Researcher: Which surface does this nanobody cover on its target, an AbiEii toxin nucleotidyl transferase (type IV toxin-antitoxin system) from Xylariales?

Target: MPRMKTELTSEDIDVALHALDVMFGESPLLMSVAPIRFMVVGGTMAVKYFQVRSMTKDVDYLTDPNIDSDKMYRAEIRTAVQRVANALDMEEDWFNDEVKLWIHAPKRLGLFLESVEQNIVIFQGTNMTIYAARLDWQLERKLRRITNGKQTAQSNKDVSDAVAILSYLKGDGPPLRAADLEAMNFNGFEGSMSKGVRKVREEYKKRFEEDGIVD

Starting nanobody: QVQLQESGGGLVQAGGSLRLSCAASGGTFSLRTMGWFRQAPGKEREFVAASRGSFSNTYYADSVRGRFTISRDNAKNTVYLEMNSLKPEDTAVYYCAASRIFLGRFSLPESYAFWGQGTQVTVSS

Predicted complex (target, then binder):
């Protein structure tokens, strides 16, 4: 028997999202509010958008809070996710909203709407649309994980992901200031980000042979 | 939905100073790149200065670097342009502009979604 997939390539994610989109179309309840909007974070960004990694464990999302507030829609979405998992021999939580735990409830709608306005589309189906979460919010999250994490393979992935985000935010402008990055606090977390900023600054310069962050 | 209102223009002698203000209505001011552009009669609109939304970075056209300072007050949803050592060549209508969220190209008018009506600055010799 084939082994259940525990890591997803870009193509695995595409196939699963297309299947999810089809299953949304089979639900009269979900069709009453389609197209349903989501935002994504984490490894999906690295695999699908920045293309700096070949695989990720899952798709970590937030549903439009106006839809997510209703338990009927949440349950129907979860049922569709489980049907895709069964059909494709994937883990049941391949599409999960664990990021919700890292966003204070009053801030979820604002972050979501700002992410939609950013208009970086990761997946566009008939019945669903997935947007990238605000890139500066994602960078803060990576910097905190790097600062608080041990030196591991996961820490290296976080640094690489953060460099990709930093490159995008810098664009054609000047380097970002270390003090501005260290002052980011979109969710009200406490604690320094100096270690994470230092590591990302060093790796950006190594990769691009120019400064991405300055004092 | 985003509306921009410039103020502070006027007549000033060469070597003088002037401070322009741009009040923004609508949400998400602190996340937007704010820019100043200017247009002299018979010329194309040109970039002057920009302030990056999520970060404190500023960017200036070469012709104004060292003389002009852009700043912002997120609590008042206002961006400022302090103009010092003014020259007759600085005479123009000055426009405030705002981007959508997350925009990396500062110097191109096409990168800005919202514009004010402009304020006249005249520098006499």
């Amino acid at each position: 028997m084939p082994r259940m997939k525990t890591e997803l390539t870009s193509e695995d994610i595409d196939v699963a999202l297309h299947a999810l989109d089809v299953m949304f179309g089979e639900s009269p309840l979900l069709m009453s509010v389609a197209p349903i909007r989501f935002m994504v974070v984490g490894g999906t960004m690295a695999v699908k958008y920045f293309q700096v990694r070949s695989m990720t464990k899952d798709v970590d999302y937030l549903t439009d809070p106006n839809i997510d507030s209703d338990k009927m829609y949440r349950a129907e979405i979860r049922t569709a996710v489980q049907r895709v998992a069964n059909a494709l021999d994937m883990e049941e939580d391949w599409f999960n909203d664990e990021v919700k735990l890292w966003i204070h409830a009053p801030k979820r709608l604002g972050l979501f709407l700002e992410s939609v306005e950013q208009n970086i589309v990761i997946f566009q189906g008939t019945n669903m649309t997935i947007y990238a979460a605000r890139l500066d919010w994602q960078l803060e999250r990576k910097l905190r994980r790097i600062t608080n994490g041990k030196q591991t393979a996961q820490s290296n992935k976080d640094v690489s992901d953060a460099v990709a985000i930093l490159s995008y935010l810098k664009g054609d402008g000047p380097p970002l200031r270390a003090a501005d990055l260290e002052a980011m606090n979109f969710n009200g977390f406490e604690g320094s980000m100096s270690k994470g900023v230092r590591k990302v600054r060093e790796e950006y310069k190594k990769r691009f042979e120019e400064d991405g962050i300055v004092d | 939905q985003v509306q921009l209102q410039e103020s502070g223009g006027g007549l000033v002698q060469a070597g003088g100073s002037l401070r322009l203000s741009c009040a923004a209505s609508g949400g998400t001011f602190s996340l937007r790149t704010m820019g100043w552009f200017r247009q002299a009669p018979g010329k194309e609109r040109e970039f002057v200065a920009a302030s990056r939304g999520s970060f404190s970075n500023t960017y200036y056209a070469d012709s104004v670097r060292g003389r002009f300072t852009i700043s912002r007050d997120n609590a008042k949803n206002t961006v400022y342009l302090e103009m010092n050592s003014l020259k007759p060549e600085d005479t123009a209508v000055y426009y405030c502009a705002a981007s959508r969220i997350f925009l990396g190209r500062f110097s191109l008018p096409e990168s800005y979604a919202f514009w004010g009506q402009g304020t006249q600055v005249t520098v006499s010799s």

Modeller: It covers helices bearing target Glu114, Glu117, Asp136 and Asp180, and the loop from Gly171 to Arg177. Numbering is sequential, not by an antibody scheme. All structures and binding effects here are predictions from modelled interfaces, not measurements.

Researcher: With that nanobody as the baseline, what do Leu31Ala in CDR1 and Arg52Tyr, Ser56Gly and Thr58Asn in CDR2 do?

Modeller: The mutant ranks worse, with no reliable pose. Binder Leu31 originally lies against target Glu114 and Arg134, and binder Ser56 hydrogen-bonds to target Asp180. Trimming both may remove support.

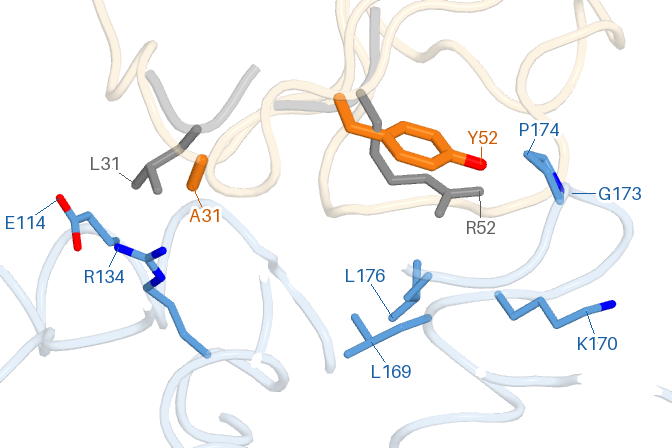
Arg52Tyr and Leu31Ala near target Lys170 and Arg134, with old side chains gray, new ones orange and target residues blue. The close-ups each come from a single predicted structure, whose polar contacts are dashed; the text goes by what most predictions agree on, which may be fewer bonds.

Researcher: What about Arg52Gln and Asn57His?

Modeller: Predicted binding is weaker, and placement is uncertain. In the baseline, both residues hydrogen-bond to the target's backbone: Arg52 at Lys170 and Pro174, Asn57 at Pro175. The replacements may lack the reach or geometry.

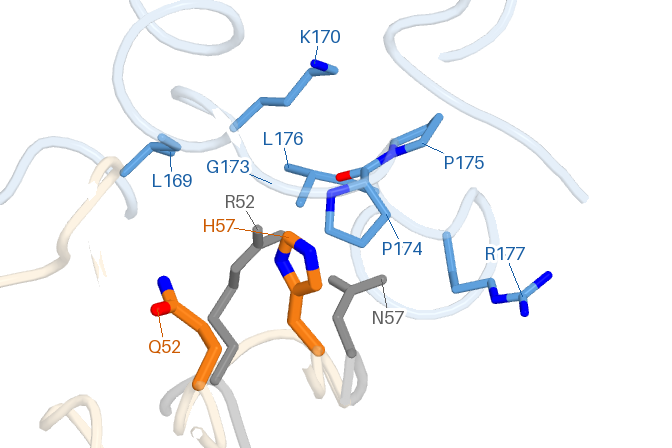
Asn57His and Arg52Gln near target Lys170, Pro174 and Pro175.

Researcher: And Leu31Phe and Arg52Pro, with Ile101Val and Phe106Leu in CDR3?

Modeller: A predicted loss, without a dependable pose. Proline cannot donate arginine's hydrogen bonds, and the smaller CDR3 residues may cover target Glu114 and Gly173 less well.

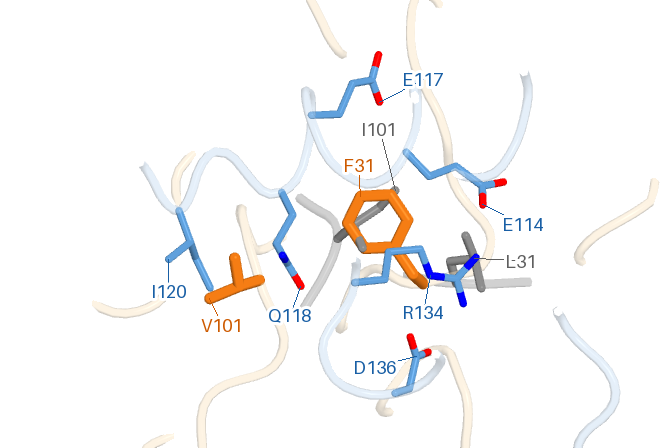
Leu31Phe and Ile101Val near target Glu114 and Arg134.

Researcher: How do Ile101Phe and Phe102Asp fare?

Modeller: The modelled interface improves, making this the baseline. Binder position 101 moves from target Glu114 to Gln118 and Ile120, plausibly a better seat for a hydrophobic side chain. Asp102 gives up packing against target Tyr168, while binder Arg52 trades its Pro174 backbone bond for one to Leu169. Neither mutation can be credited alone.

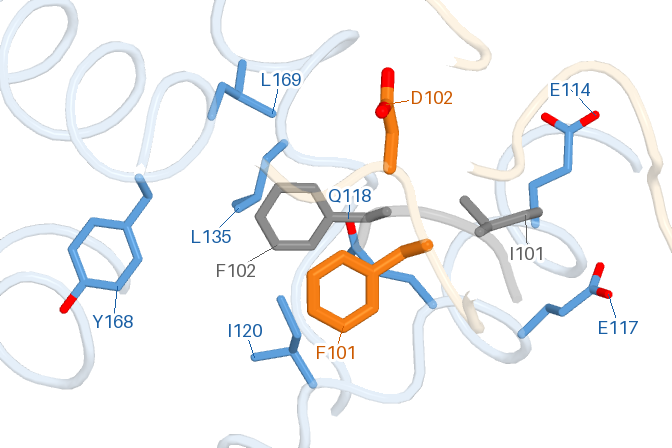
Ile101Phe and Phe102Asp near target Gln118, Ile120 and Tyr168.

Researcher: What follows from Phe55Leu, Asn57Ser, Tyr59Thr and Arg105Met?

Modeller: Predicted binding is much weaker, and no trustworthy pose emerges. Binder Phe55 normally rests on target Leu176 and Leu181, and binder Tyr59 on Pro174. Removing both rings probably leaves those nonpolar surfaces poorly covered.

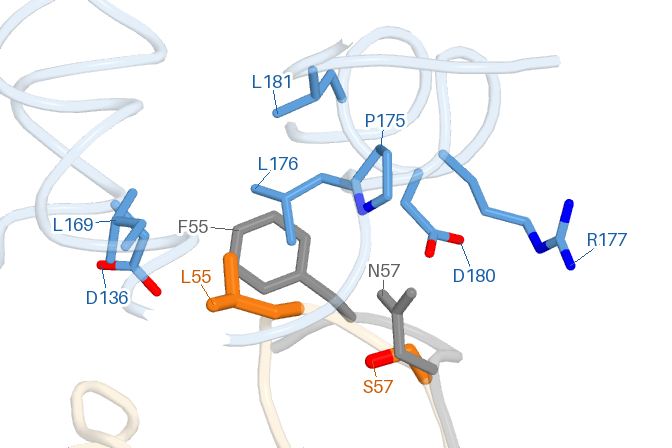
Phe55Leu and Asn57Ser, overlaid on the baseline pose, near target Leu176 and Leu181.

Researcher: And Arg32Tyr, Thr33Val, Arg52Tyr and Leu108Pro?

Modeller: A large predicted gain, so this becomes the baseline. Tyr32 replaces a salt bridge to target Glu117 with a hydrogen bond, still packing there. Tyr52 packs against target Lys170 and bonds to its backbone, where arginine bonded to Leu169. Tyrosine offers both a broad face and a hydroxyl, which may suit these sites. Val33 makes no lasting contact, and Pro108 only grazes target Asp172. Arg52Tyr also appears in the first mutant, so its surroundings seem to matter.

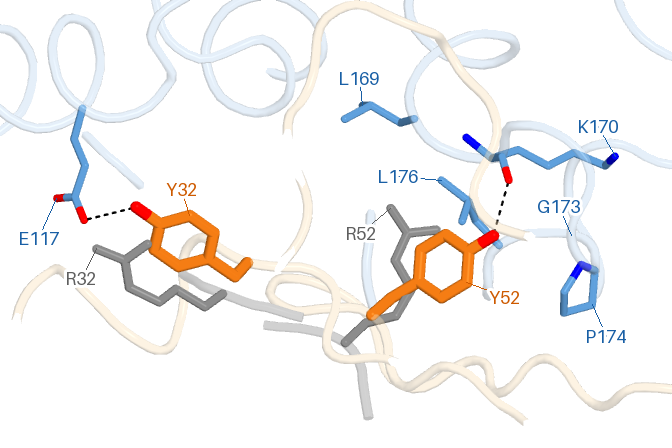
Arg52Tyr and Arg32Tyr near target Lys170 and Glu117.

Researcher: What about Tyr32Lys, Ser54Ala, Tyr59Arg and Gly104Glu?

Modeller: This ranks far worse, with its position unresolved. Alanine cannot keep binder Ser54's hydrogen bonds to target Arg134 and Asp136. The tyrosines bond to and pack against target Glu117 and Asp172, and complementary charge may be a poor substitute.

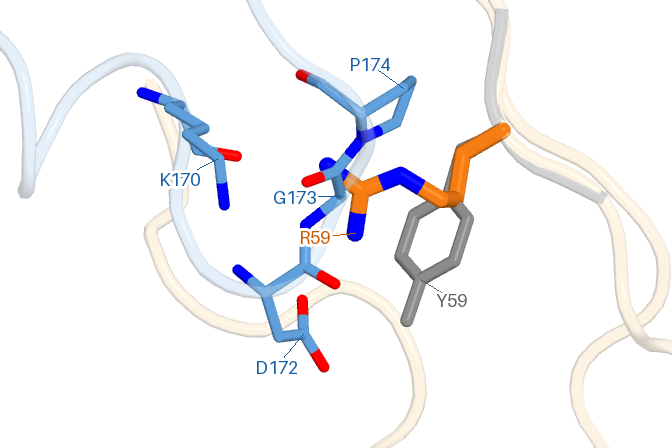
Tyr59Arg, overlaid on the baseline pose, near target Asp172 and Pro174.

Researcher: How about Leu31Ser and Tyr52Gln?

Modeller: The modelled interface deteriorates sharply. Ser31 loses leucine's packing against target Glu117, Gln118 and Arg134, while Gln52 loses the hold on Lys170. The pose shifts, and binder Thr28 and Tyr32 stop bonding to target Glu117, despite a new salt bridge there from binder Arg100. The larger side chains may keep the nanobody seated.

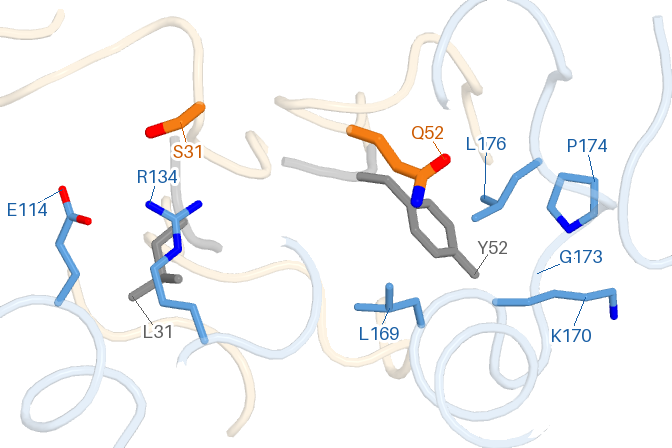
Tyr52Gln and Leu31Ser near target Lys170 and Arg134.

Researcher: And Tyr52Met, Asn57Ser, Phe101Ile and Pro108Leu?

Modeller: A large predicted loss, with no convincing pose. Methionine lacks the hydroxyl for bonding to target Lys170, serine may fall short of Pro174's backbone, and isoleucine removes the ring beside Ile120.

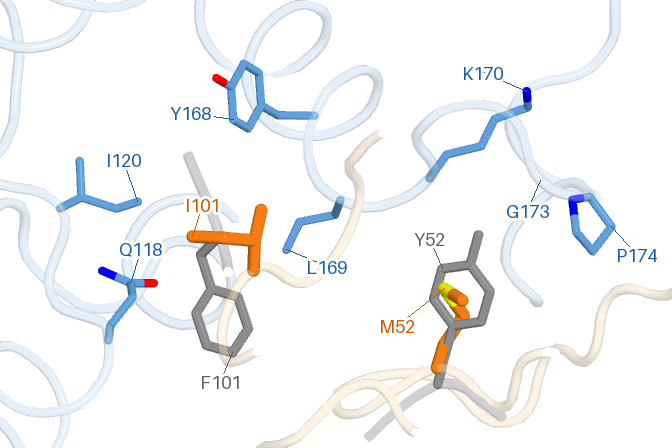
Phe101Ile and Tyr52Met, overlaid on the baseline pose, near target Ile120 and Lys170.

Researcher: What do Asp102Phe and Pro108Asn do?

Modeller: Predicted binding is weaker. Both binder positions make marginal contact at most, before and after, so their own contacts explain little. The effect may be indirect: binder Phe101 leaves target Gln118 and Ile120, and binder Ser54 loses its bond to Arg134.

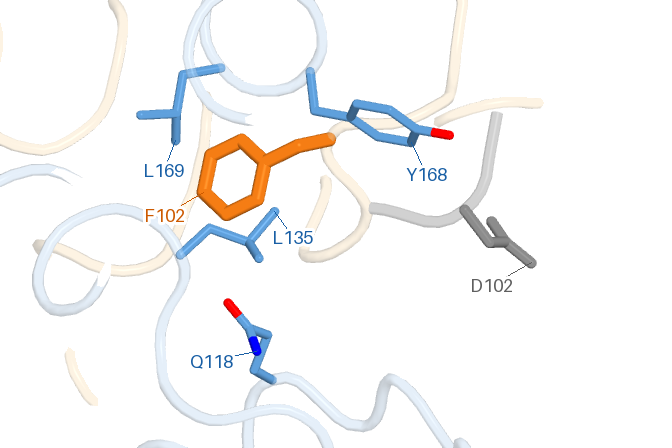
Asp102Phe near target Leu135 and Tyr168, with the baseline overlaid on the mutant's pose.

Researcher: What of Tyr52Gln, Asn57Arg, Phe101Thr and Asp102Val?

Modeller: The mutant ranks far worse. Arg57 bonds to the target backbone at Leu169, Lys170 and Pro174, and Val102 packs against target Leu135 and Leu169. But Gln52 leaves Lys170 for Leu169, Thr101 only brushes Ile120, and binder Phe55 and Ser56 release target Asp180. The new contacts apparently cannot compensate.

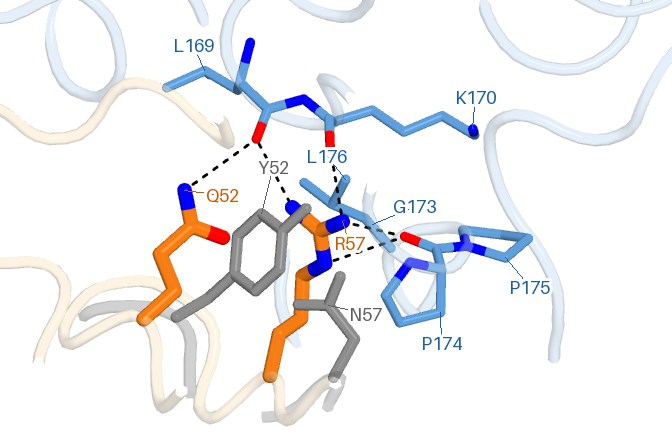
Asn57Arg and Tyr52Gln near target Leu169, Lys170 and Pro174.

Researcher: And Phe55Glu, Asn57Glu, Phe101Leu and Gly104Tyr?

Modeller: Predicted binding is far weaker, and the pose is doubtful. In the baseline arrangement, Glu55 would put a charge among target Leu169, Leu176, Leu181 and Met184, beside the like-charged Asp180, which is probably costly.

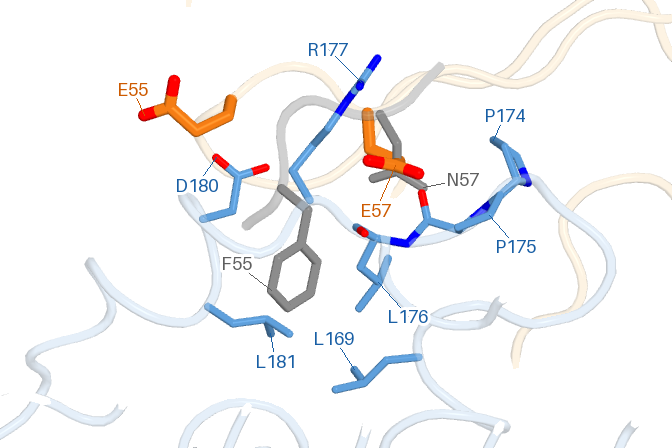
Asn57Glu and Phe55Glu, overlaid on the baseline pose, near target Leu176 and Asp180.

Researcher: How do Leu31Tyr, Ser54Gly, Thr58Val and Gly104His compare?

Modeller: They rank far worse, with no clear placement. Gly54 lacks the hydroxyl for target Arg134 and Asp136. Binder Gly104 skims target Tyr168 and Gly171, perhaps leaving little room for histidine.

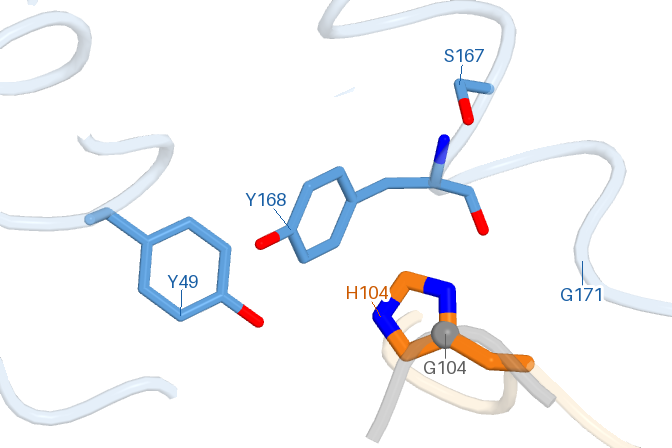
Gly104His near target Tyr168 and Gly171.

Researcher: What about Thr28His and Leu31His in CDR1?

Modeller: The predicted loss is large, and the pose unreliable. Binder Thr28 bonds to target Glu117 through both backbone and side chain, with Leu31 packed alongside. Polar rings may fit this arrangement poorly.

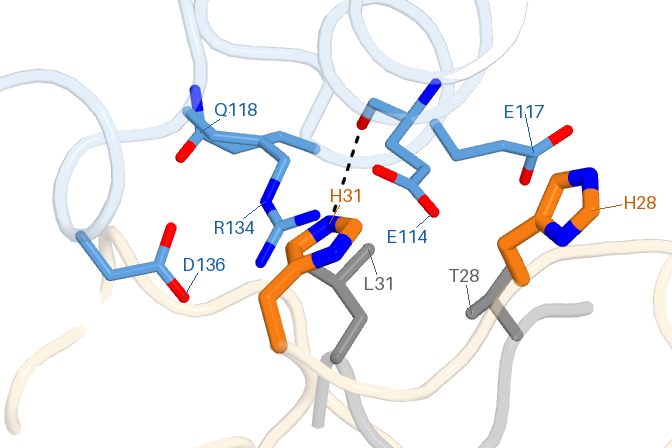
Leu31His and Thr28His near target Glu117 and Arg134.

Researcher: And Leu31Pro, Tyr32Asn, Tyr52Asp and Phe101Tyr?

Modeller: The modelled interface deteriorates greatly, without a settled pose. Shorter residues may not reach target Glu117, and a charged aspartate cannot donate tyrosine's hydrogen bond to the Lys170 backbone. The added hydroxyl at binder position 101 cannot be judged separately.

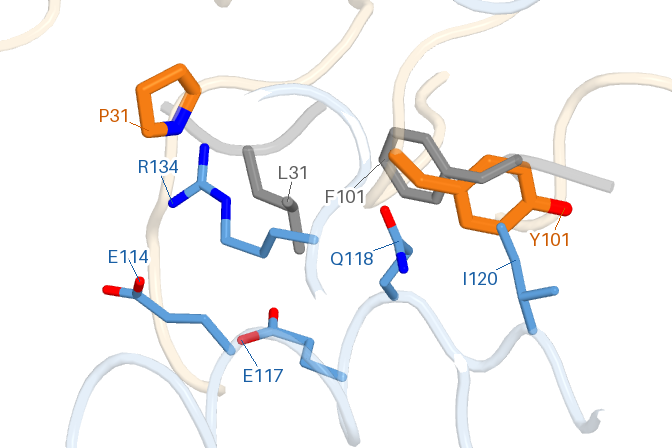
Phe101Tyr and Leu31Pro, overlaid on the baseline pose, near target Ile120 and Glu117.

Researcher: What happens with Ser56Tyr, Asn57His, Tyr59Leu and Gly104Thr?

Modeller: Predicted binding is much weaker, and placement is unclear. Tyr56 may be too bulky to reproduce serine's bonds to target Asp180, while Leu59 lacks the hydroxyl that engages target Asp172.

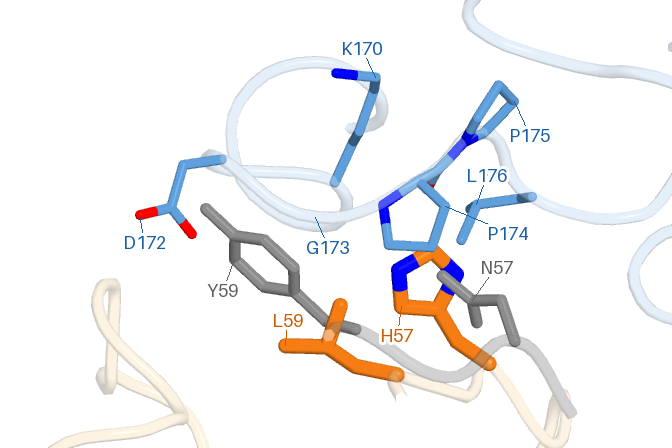
Asn57His and Tyr59Leu near target Asp172 and Pro174.

Researcher: And Asn57Phe, Thr58Tyr, Phe101Trp and Leu103Met?

Modeller: Together they rank far worse. Phe57 packs along the target loop but loses the bond to Pro174. Trp101 trades packing on target Gln118 and Ile120 for a backbone bond to Tyr168, while binder positions 58 and 103 stay peripheral. Binder Tyr32 and Tyr52 also lose their packing, suggesting that the added bulk disturbs the fit.

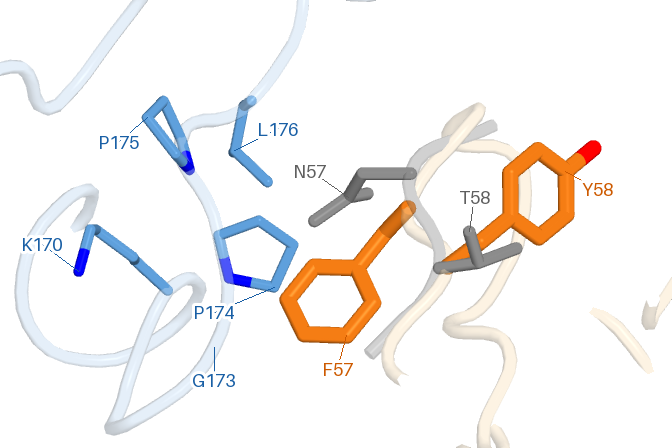
Asn57Phe and Thr58Tyr near target Pro174 and Leu176.

Researcher: Which design is best overall?

Modeller: The baseline carrying Arg32Tyr, Thr33Val, Arg52Tyr, Ile101Phe, Phe102Asp and Leu108Pro. It ranks far better than the start, with a confidently predicted interface.

Final nanobody: QVQLQESGGGLVQAGGSLRLSCAASGGTFSLYVMGWFRQAPGKEREFVAASYGSFSNTYYADSVRGRFTISRDNAKNTVYLEMNSLKPEDTAVYYCAASRFDLGRFSPPESYAFWGQGTQVTVSS

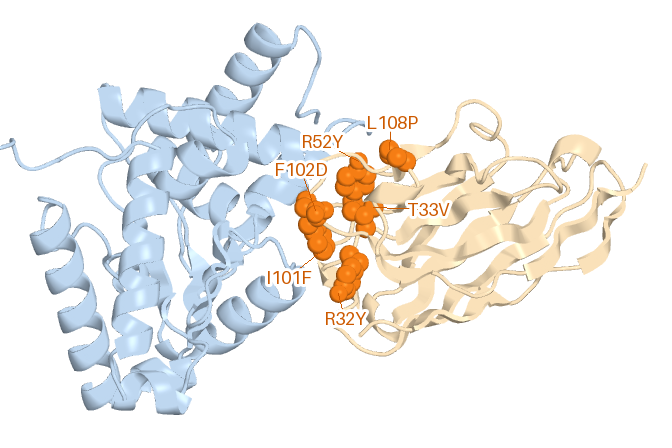
The final complex, target pale blue and binder pale orange, with mutated side chains as orange spheres.

Researcher: What does this target want from a binder?

Modeller: The predictions favor hydrophobic rings at binder position 55, against target Leu176, Leu181 and Met184, and at 101, against Gln118 and Ile120. They favor tyrosines at binder 32, 52 and 59, packing and bonding at target Glu117, Lys170 and Asp172, respectively, with Leu31 packed beside Glu117.

Compact polar binder residues supply further hydrogen bonds: Thr28 to target Glu117, Ser54 to Arg134 and Asp136, Ser56 to Asp180, and Asn57 to the Pro174 backbone. Binder Arg105, Phe106 and Ser107 also hold target Asp172.

The predictions argue against shrinking the aromatic residues, placing charge at binder 55, or adding bulk at 56, 57 and 104. Since mutations come in groups, these preferences are inferences rather than isolated effects.